User: My starting design is a 94-residue minibinder against ribosomal protein S27 from Methylobacterium. How does it sit on the target?

Target: MNTVFALILVCAASTAQPECTRETALNVATIKVPSVFACLMTGQTTVAREELLGDGRYTKVECGGRP

Binder: GEKIIKKLQRKVKTSDGIFLITVIRDSKGKIYAIAVPEEGTKGGTETYFASKKHLKMYEEIVKVAEEAEKNPYIEEEEVLEKIEKIIEKHLKKQ

Computed backbone of the complex, before any changes:
Amino acid sequence: MNTVFALILVCAASTAQPECTRETALNVATIKVPSVFACLMTGQTTVAREELLGDGRYTKVECGGRP
Amino acid sequence: GEKIIKKLQRKVKTSDGIFLITVIRDSKGKIYAIAVPEEGTKGGTETYFASKKHLKMYEEIVKVAEEAEKNPYIEEEEVLEKIEKIIEKHLKKQ
Repeated sequence: MNTVFALILVCAASTAQPECTRETALNVATIKVPSVFACLMTGQTTVAREELLGDGRYTKVECGGRP
Repeated sequence: GEKIIKKLQRKVKTSDGIFLITVIRDSKGKIYAIAVPEEGTKGGTETYFASKKHLKMYEEIVKVAEEAEKNPYIEEEEVLEKIEKIIEKHLKKQ
């Protein structure tokens, strides 16, 4: 099993980074990726190419977590 | 998963914080390159992306990383230096 999940969380800028979780995020997405290294790159690419980065928001990526 | 055969890291201190560049080559010869705020890597598996302020910088970095992934002859040091120059172009070095 070489499958890993990227958890993509979009949080308000007012939310401190440790407190940006599945429960507090404005938006949550899970992406299946082939490795932890691919996860980090996919997270970077997703943030750069998705319209999830509105004013007053940031994106947090967690790799290797549960789906 | 493939094993890592080479890993390079470099911190770039900027007016908007410290960015950590990581370039990895795996056992199949594939390069992975990322550049993220250092604070976002303190948990080992998390990446933090700033708001829209850094979007153009990340778009350029992603292009370098994607091109490097397709080029088995590029050196890891060259990829790292290209990403460092992109960061320095967009942000004031400290």

Model: The binder's fourth strand pairs with a target strand, its Thr45, Thr47 and Phe49 making backbone hydrogen bonds to target Cys63, Val61 and Thr59. Binder Ile4, Ile24, Tyr32 and Ile34 cover a target helix around Phe37, Leu40 and Met41, and the binder's first helix lies against it farther along. All structures and effects here come from a prediction model, so real binding may differ. Each mutant is built on and compared with the reference, the best design so far.

User: Is the K52H mutant worth synthesizing if my goal is tighter binding?

Model: Probably not; predicted binding looks unchanged. In the binder's first helix, Lys52 rests on target Leu53. Histidine adds a hydrogen bond to that residue's backbone and reaches target Gly54 and Asp55, without evident benefit.

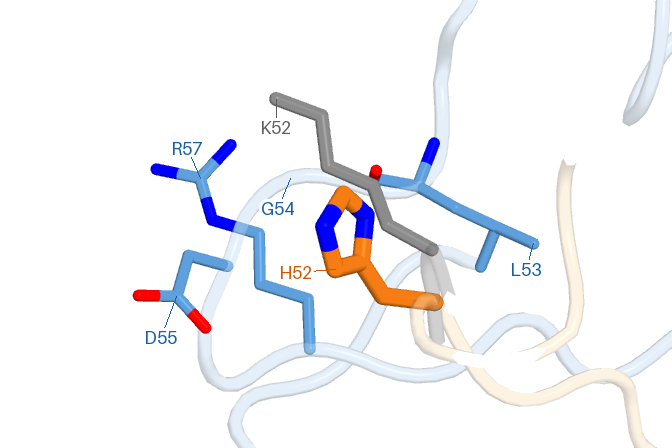
K52H beside target Leu53, Gly54, Asp55 and Arg57, with the old side chain gray, the new one orange and target residues blue. In every panel, a dashed line is a polar contact in that particular model; only those that persist from model to model count as bonds in the text.

User: Can you tell me whether I34K, E66S and E69H together damage the interface?

Model: Yes, predicted binding suffers greatly. Binder Ile34, on the third strand, contacts target Leu40, Met41 and Gln44; in the binder's helix, Glu66 forms a salt bridge with target Arg49 and Glu69 grazes target Met41. The mutant cannot be placed reliably. Burying a charge and losing the bridge are plausible causes, but their effects cannot be separated.

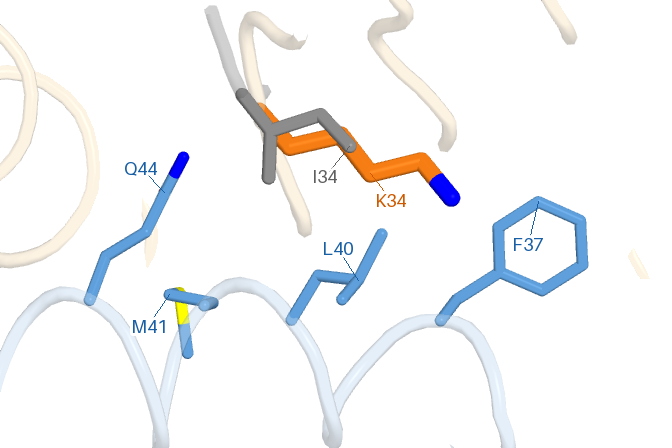
I34K with target Phe37, Leu40, Met41 and Gln44.

User: Is combining I34S, E39Y and A50D likely to be harmful to binding?

Model: Yes, it is predicted to be harmful, and the mutant's placement is uncertain. Binder Glu39 and Ala50 lie in loops with little or no target contact, so a polar serine facing target Leu40 and Met41 is a suspect, though an unproven one.

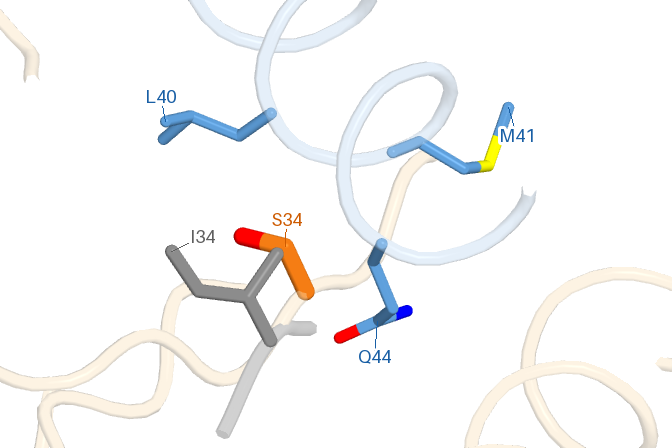
I34S with target Leu40, Met41 and Gln44.

User: Would F49I be considered an affinity-maturing change?

Model: No, predicted affinity stays flat. On the pairing strand, binder Phe49 lies against target Gln44, Val47 and Val61. Isoleucine loses the backbone bond to target Thr59 and meets target Gln17, Tyr58 and Lys60 instead, perhaps an even trade.

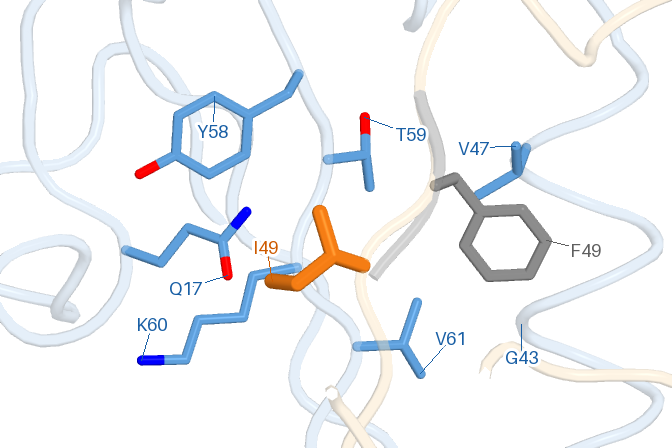
F49I among target Gln17, Val47, Tyr58, Thr59, Lys60 and Val61.

User: Which direction does affinity move with Y58W?

Model: Nowhere much, by the prediction. The binder's helical Tyr58 only brushes target Gln44 and Ala48, whereas tryptophan leans on target Met41, Gln44 and Thr45. The binder also sits differently, so these contacts are not simply additions.

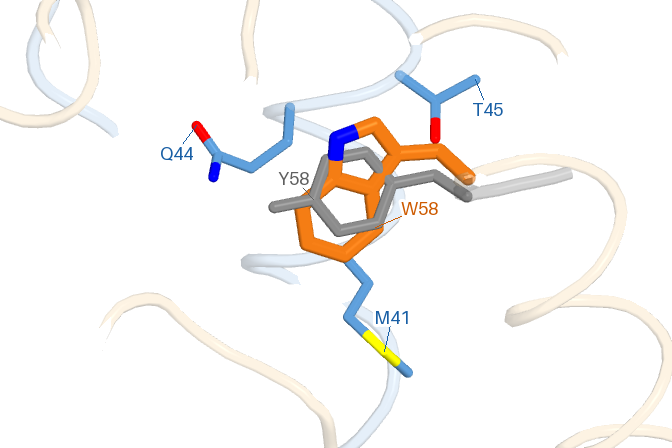
Y58W near target Met41, Gln44 and Thr45, with the old binder laid onto the new pose.

User: Is A65R worth making for tighter binding?

Model: Probably not; modelled binding is about the same. Binder Ala65 scarcely reaches target Met41 from the helix. Arginine contacts it and hydrogen-bonds to target Thr45, but losses elsewhere, including binder Ile4 against target Phe37, may offset that.

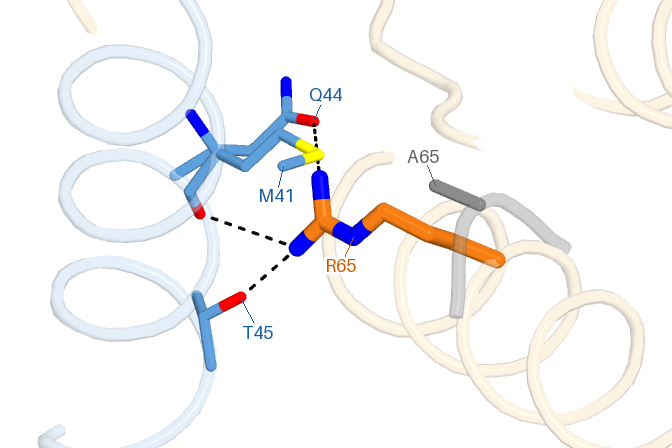
A65R with target Met41, Gln44 and Thr45.

User: Does E59K damage the interface?

Model: No, it is predicted to benefit binding greatly, and this mutant becomes the reference. The binder's helical Glu59 rests on target Ala48. Lysine keeps that contact and adds a salt bridge to target Glu51, so the gain probably comes from putting a positive charge where a negative one sat near an acid.

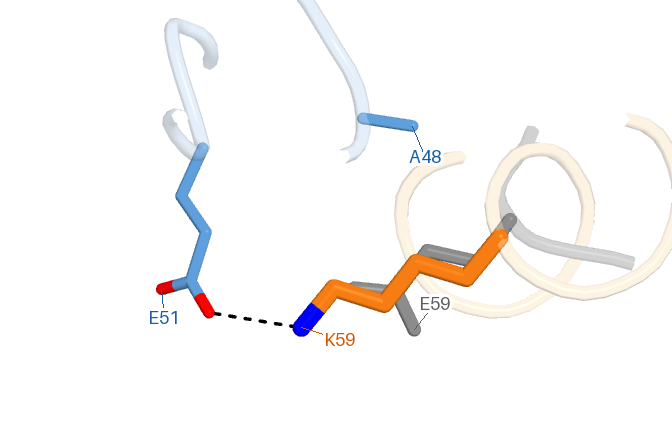
E59K with target Ala48 and Glu51.

User: Is T47A likely to be harmful?

Model: No, it is expected to be beneficial, and it joins E59K in the reference. Either binder residue makes the backbone bond to target Val61, while binder Ala65 now settles against target Met41. A smaller side chain may let the surfaces fit more closely.

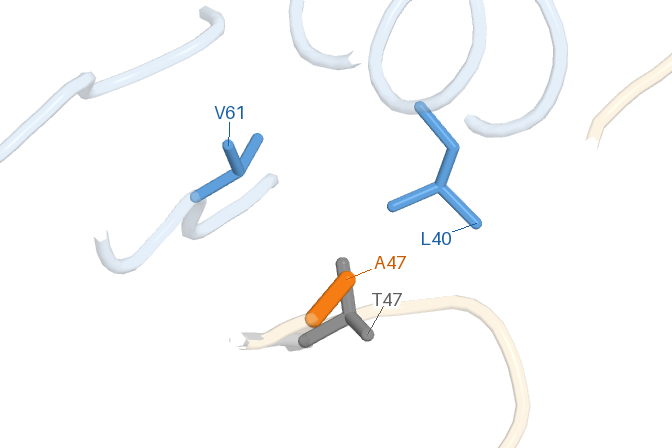
T47A with target Leu40 and Val61.

User: Would E69I count as affinity-maturing?

Model: No, computed affinity stays level. Glutamate and isoleucine both touch target Met41 from the binder's helix, and the more hydrophobic side chain finds no additional partner.

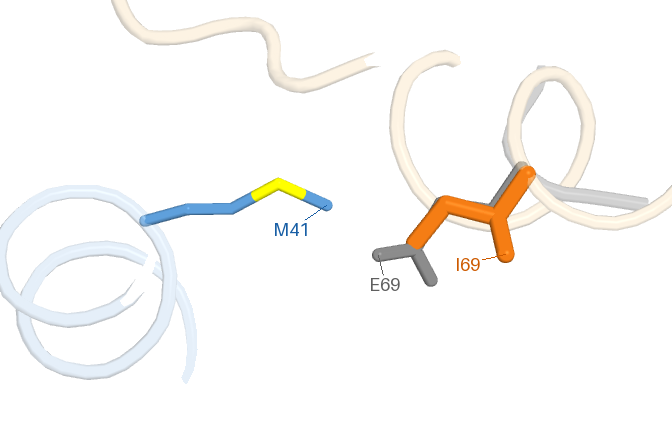
E69I beside target Met41.

User: Which way does affinity go with I34A?

Model: It is predicted to stay put. Binder Ala34 keeps target Leu40 but gives up Met41 and Gln44. The contacts do not explain why that costs so little.

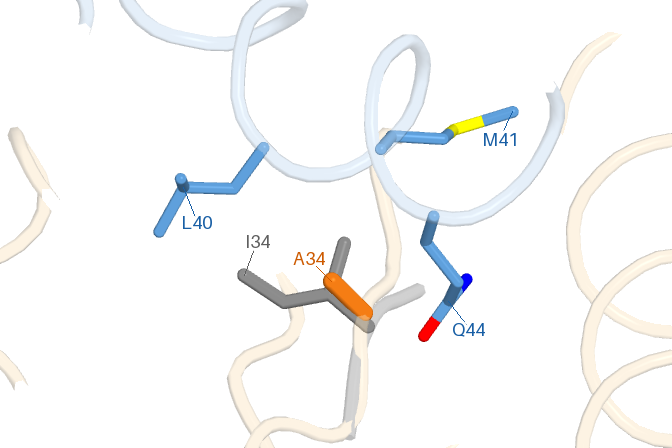
I34A with target Leu40, Met41 and Gln44.

User: If I want tighter binding, is I61F worth synthesizing?

Model: Probably not; expected binding is much the same. Either residue in the binder's helix only skims target Gln44, suggesting that this position is too peripheral for a ring to help.

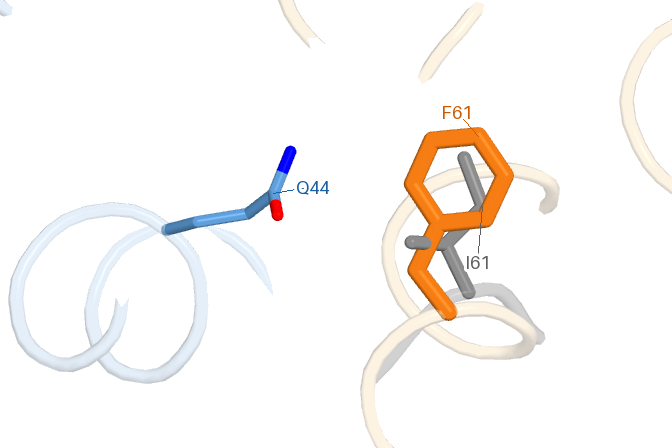
I61F near target Gln44.

User: Would you be able to tell me whether T45I, Y48Q and L55F damage the interface?

Model: Yes, modelled binding suffers badly. On the pairing strand, binder Ile45 keeps the backbone bond to target Cys63 and adds target Leu40. Binder Gln48 hydrogen-bonds to target Gln17 but lacks tyrosine's contact with target Lys60. In the helix, binder position 55 shifts from target Ala48 and Glu51 to Arg49 and Glu50. Binder Ala33 also loses its backbone bond to target Gln44. No single replacement can be blamed.

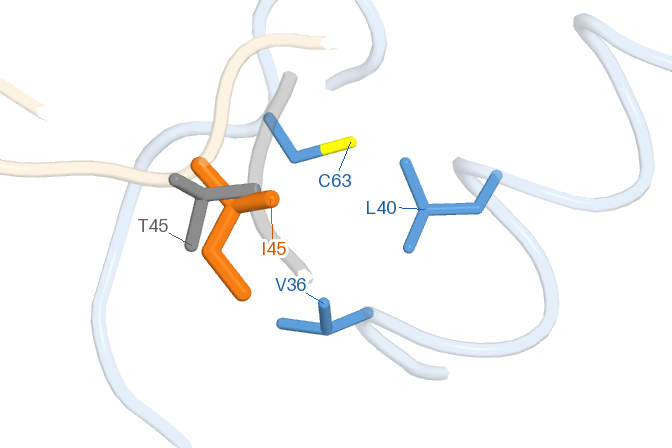
T45I with target Val36, Leu40 and Cys63.

User: Is A47W likely to hurt binding?

Model: Yes, it is predicted to hurt. The backbone bond to target Val61 survives, so the contacts show no cause. Since alanine outperforms both threonine and tryptophan, space at this strand position may be limited.

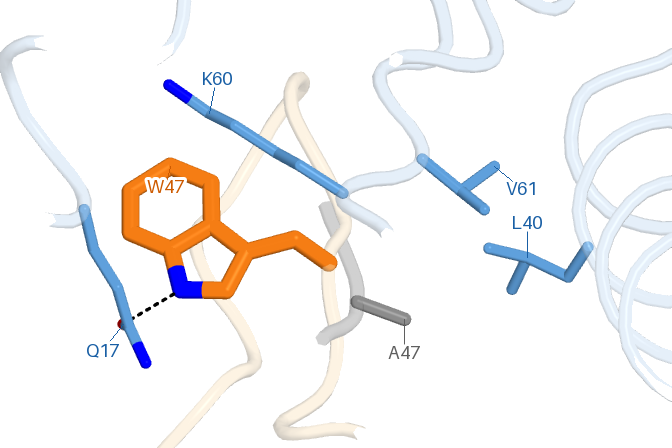
A47W among target Gln17, Leu40, Lys60 and Val61.

User: Would I34W be considered affinity-maturing?

Model: Yes, it raises predicted affinity and enters the reference. Binder Trp34 keeps target Leu40 and Met41 while releasing Gln44, and binder Ala47 now reaches target Leu40 too. The broad ring may cover this hydrophobic patch better, although alanine's neutral result shows that size alone is no rule.

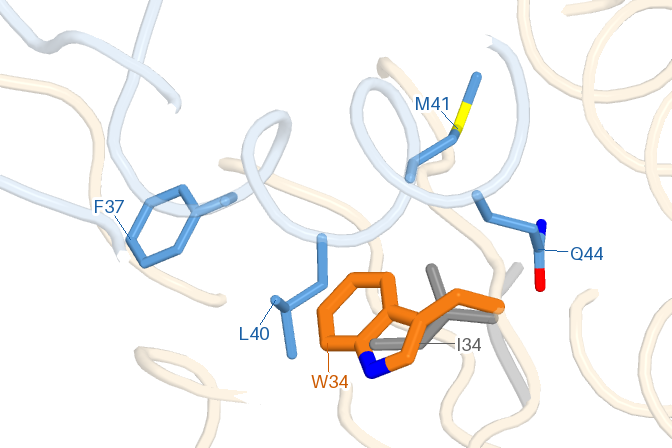
I34W with target Phe37, Leu40, Met41 and Gln44.

User: Where does affinity move with E46G?

Model: Downward, in the prediction. Binder Glu46 lies against target Lys60, close to the like-charged target Glu62. Glycine removes that repulsion but hardly touches the target, and the bond from binder Thr45 to target Cys63 disappears, as does the salt bridge from binder Lys52 to target Asp55. Glycine's flexibility may loosen the pairing strand.

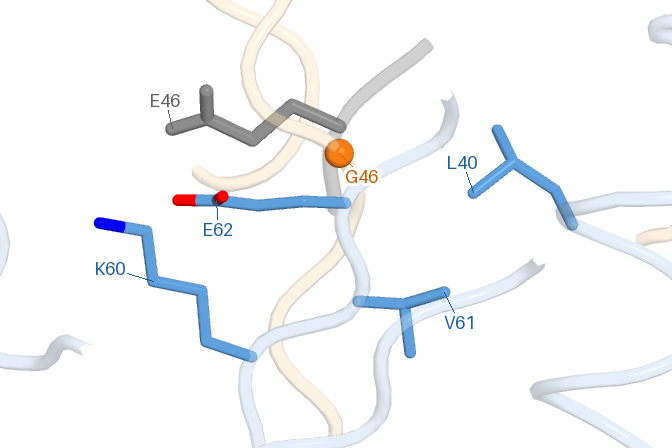
E46G with target Leu40, Lys60, Val61 and Glu62.

User: Is a mutant with T41L, G44Y and A50P worth synthesizing?

Model: Yes, likely worth it: predicted binding improves, and all three loop replacements pass into the reference. Binder Tyr44 reaches target Phe37, which glycine did not, and binder Leu41 gains a faint contact with target Leu40. Binder Pro50 loses alanine's backbone bond to target Gly54. The aromatic contact may help, but none of the three is tested alone.

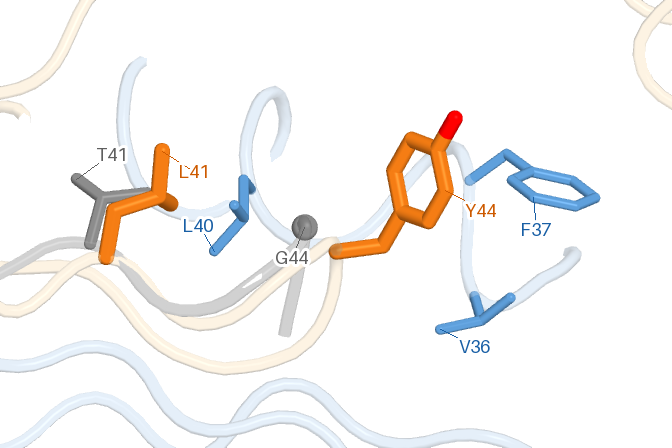
G44Y and T41L with target Val36, Phe37 and Leu40.

User: Do Y44Q, F49W and I61V together damage the interface?

Model: Yes, binding is expected to suffer severely. Binder Gln44 loses the loop's contact with target Phe37, while binder Trp49 keeps phenylalanine's partners and binder Val61 still only grazes target Gln44. Lost aromatic packing or crowding by tryptophan could be responsible.

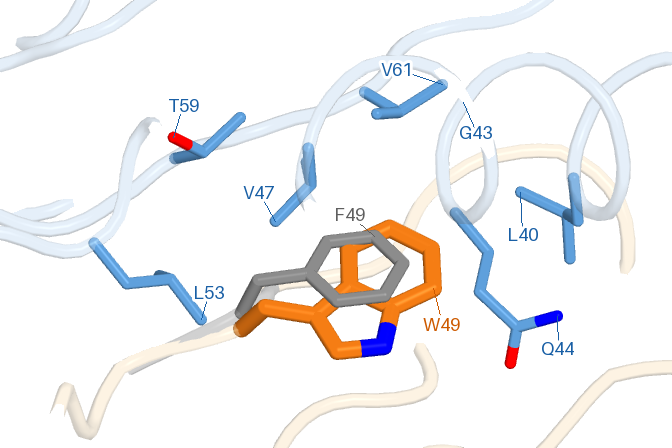
F49W among target Gln44, Val47, Leu53, Thr59 and Val61.

User: Which design comes out best overall?

Model: The one carrying I34W, T41L, G44Y, T47A, A50P and E59K, which is predicted to bind far better than the start.

Its sequence: GEKIIKKLQRKVKTSDGIFLITVIRDSKGKIYAWAVPEEGLKGYTEAYFPSKKHLKMYKEIVKVAEEAEKNPYIEEEEVLEKIEKIIEKHLKKQ

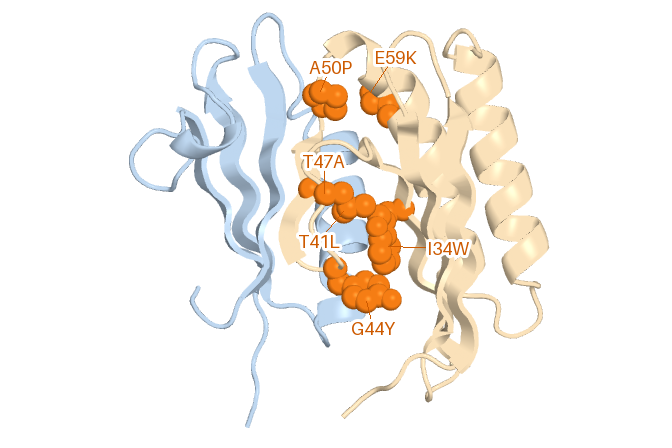
The whole final complex, with the target pale blue, the binder pale orange and side chains that differ from the start as orange spheres.

User: What does this target want from a binder?

Model: The predictions favor a strand whose backbone pairs with target Cys63, Val61 and Thr59 through binder positions 45, 47 and 49. Small alanine does best at 47. Binder Tyr48 and Phe49 supply side-chain packing, although isoleucine is tolerated at 49.

They also favor hydrophobic cover for the target helix: binder Trp34 over target Leu40 and Met41, and binder Ile4, Ile24, Tyr32 and Tyr44 around target Phe37, with Tyr44 supported only by combined replacements. The clearest charge preference is lysine at binder position 59, opposite target Glu51. Binder Lys52 and Glu66 add salt bridges to target Asp55 and Arg49.

The predictions argue against glycine at binder position 46, a bulky ring at 47, an acid at 59 and, less certainly, polar or charged residues at 34. Larger side chains at 58, 61 and 65, or a more hydrophobic one at 69, bring no expected gain.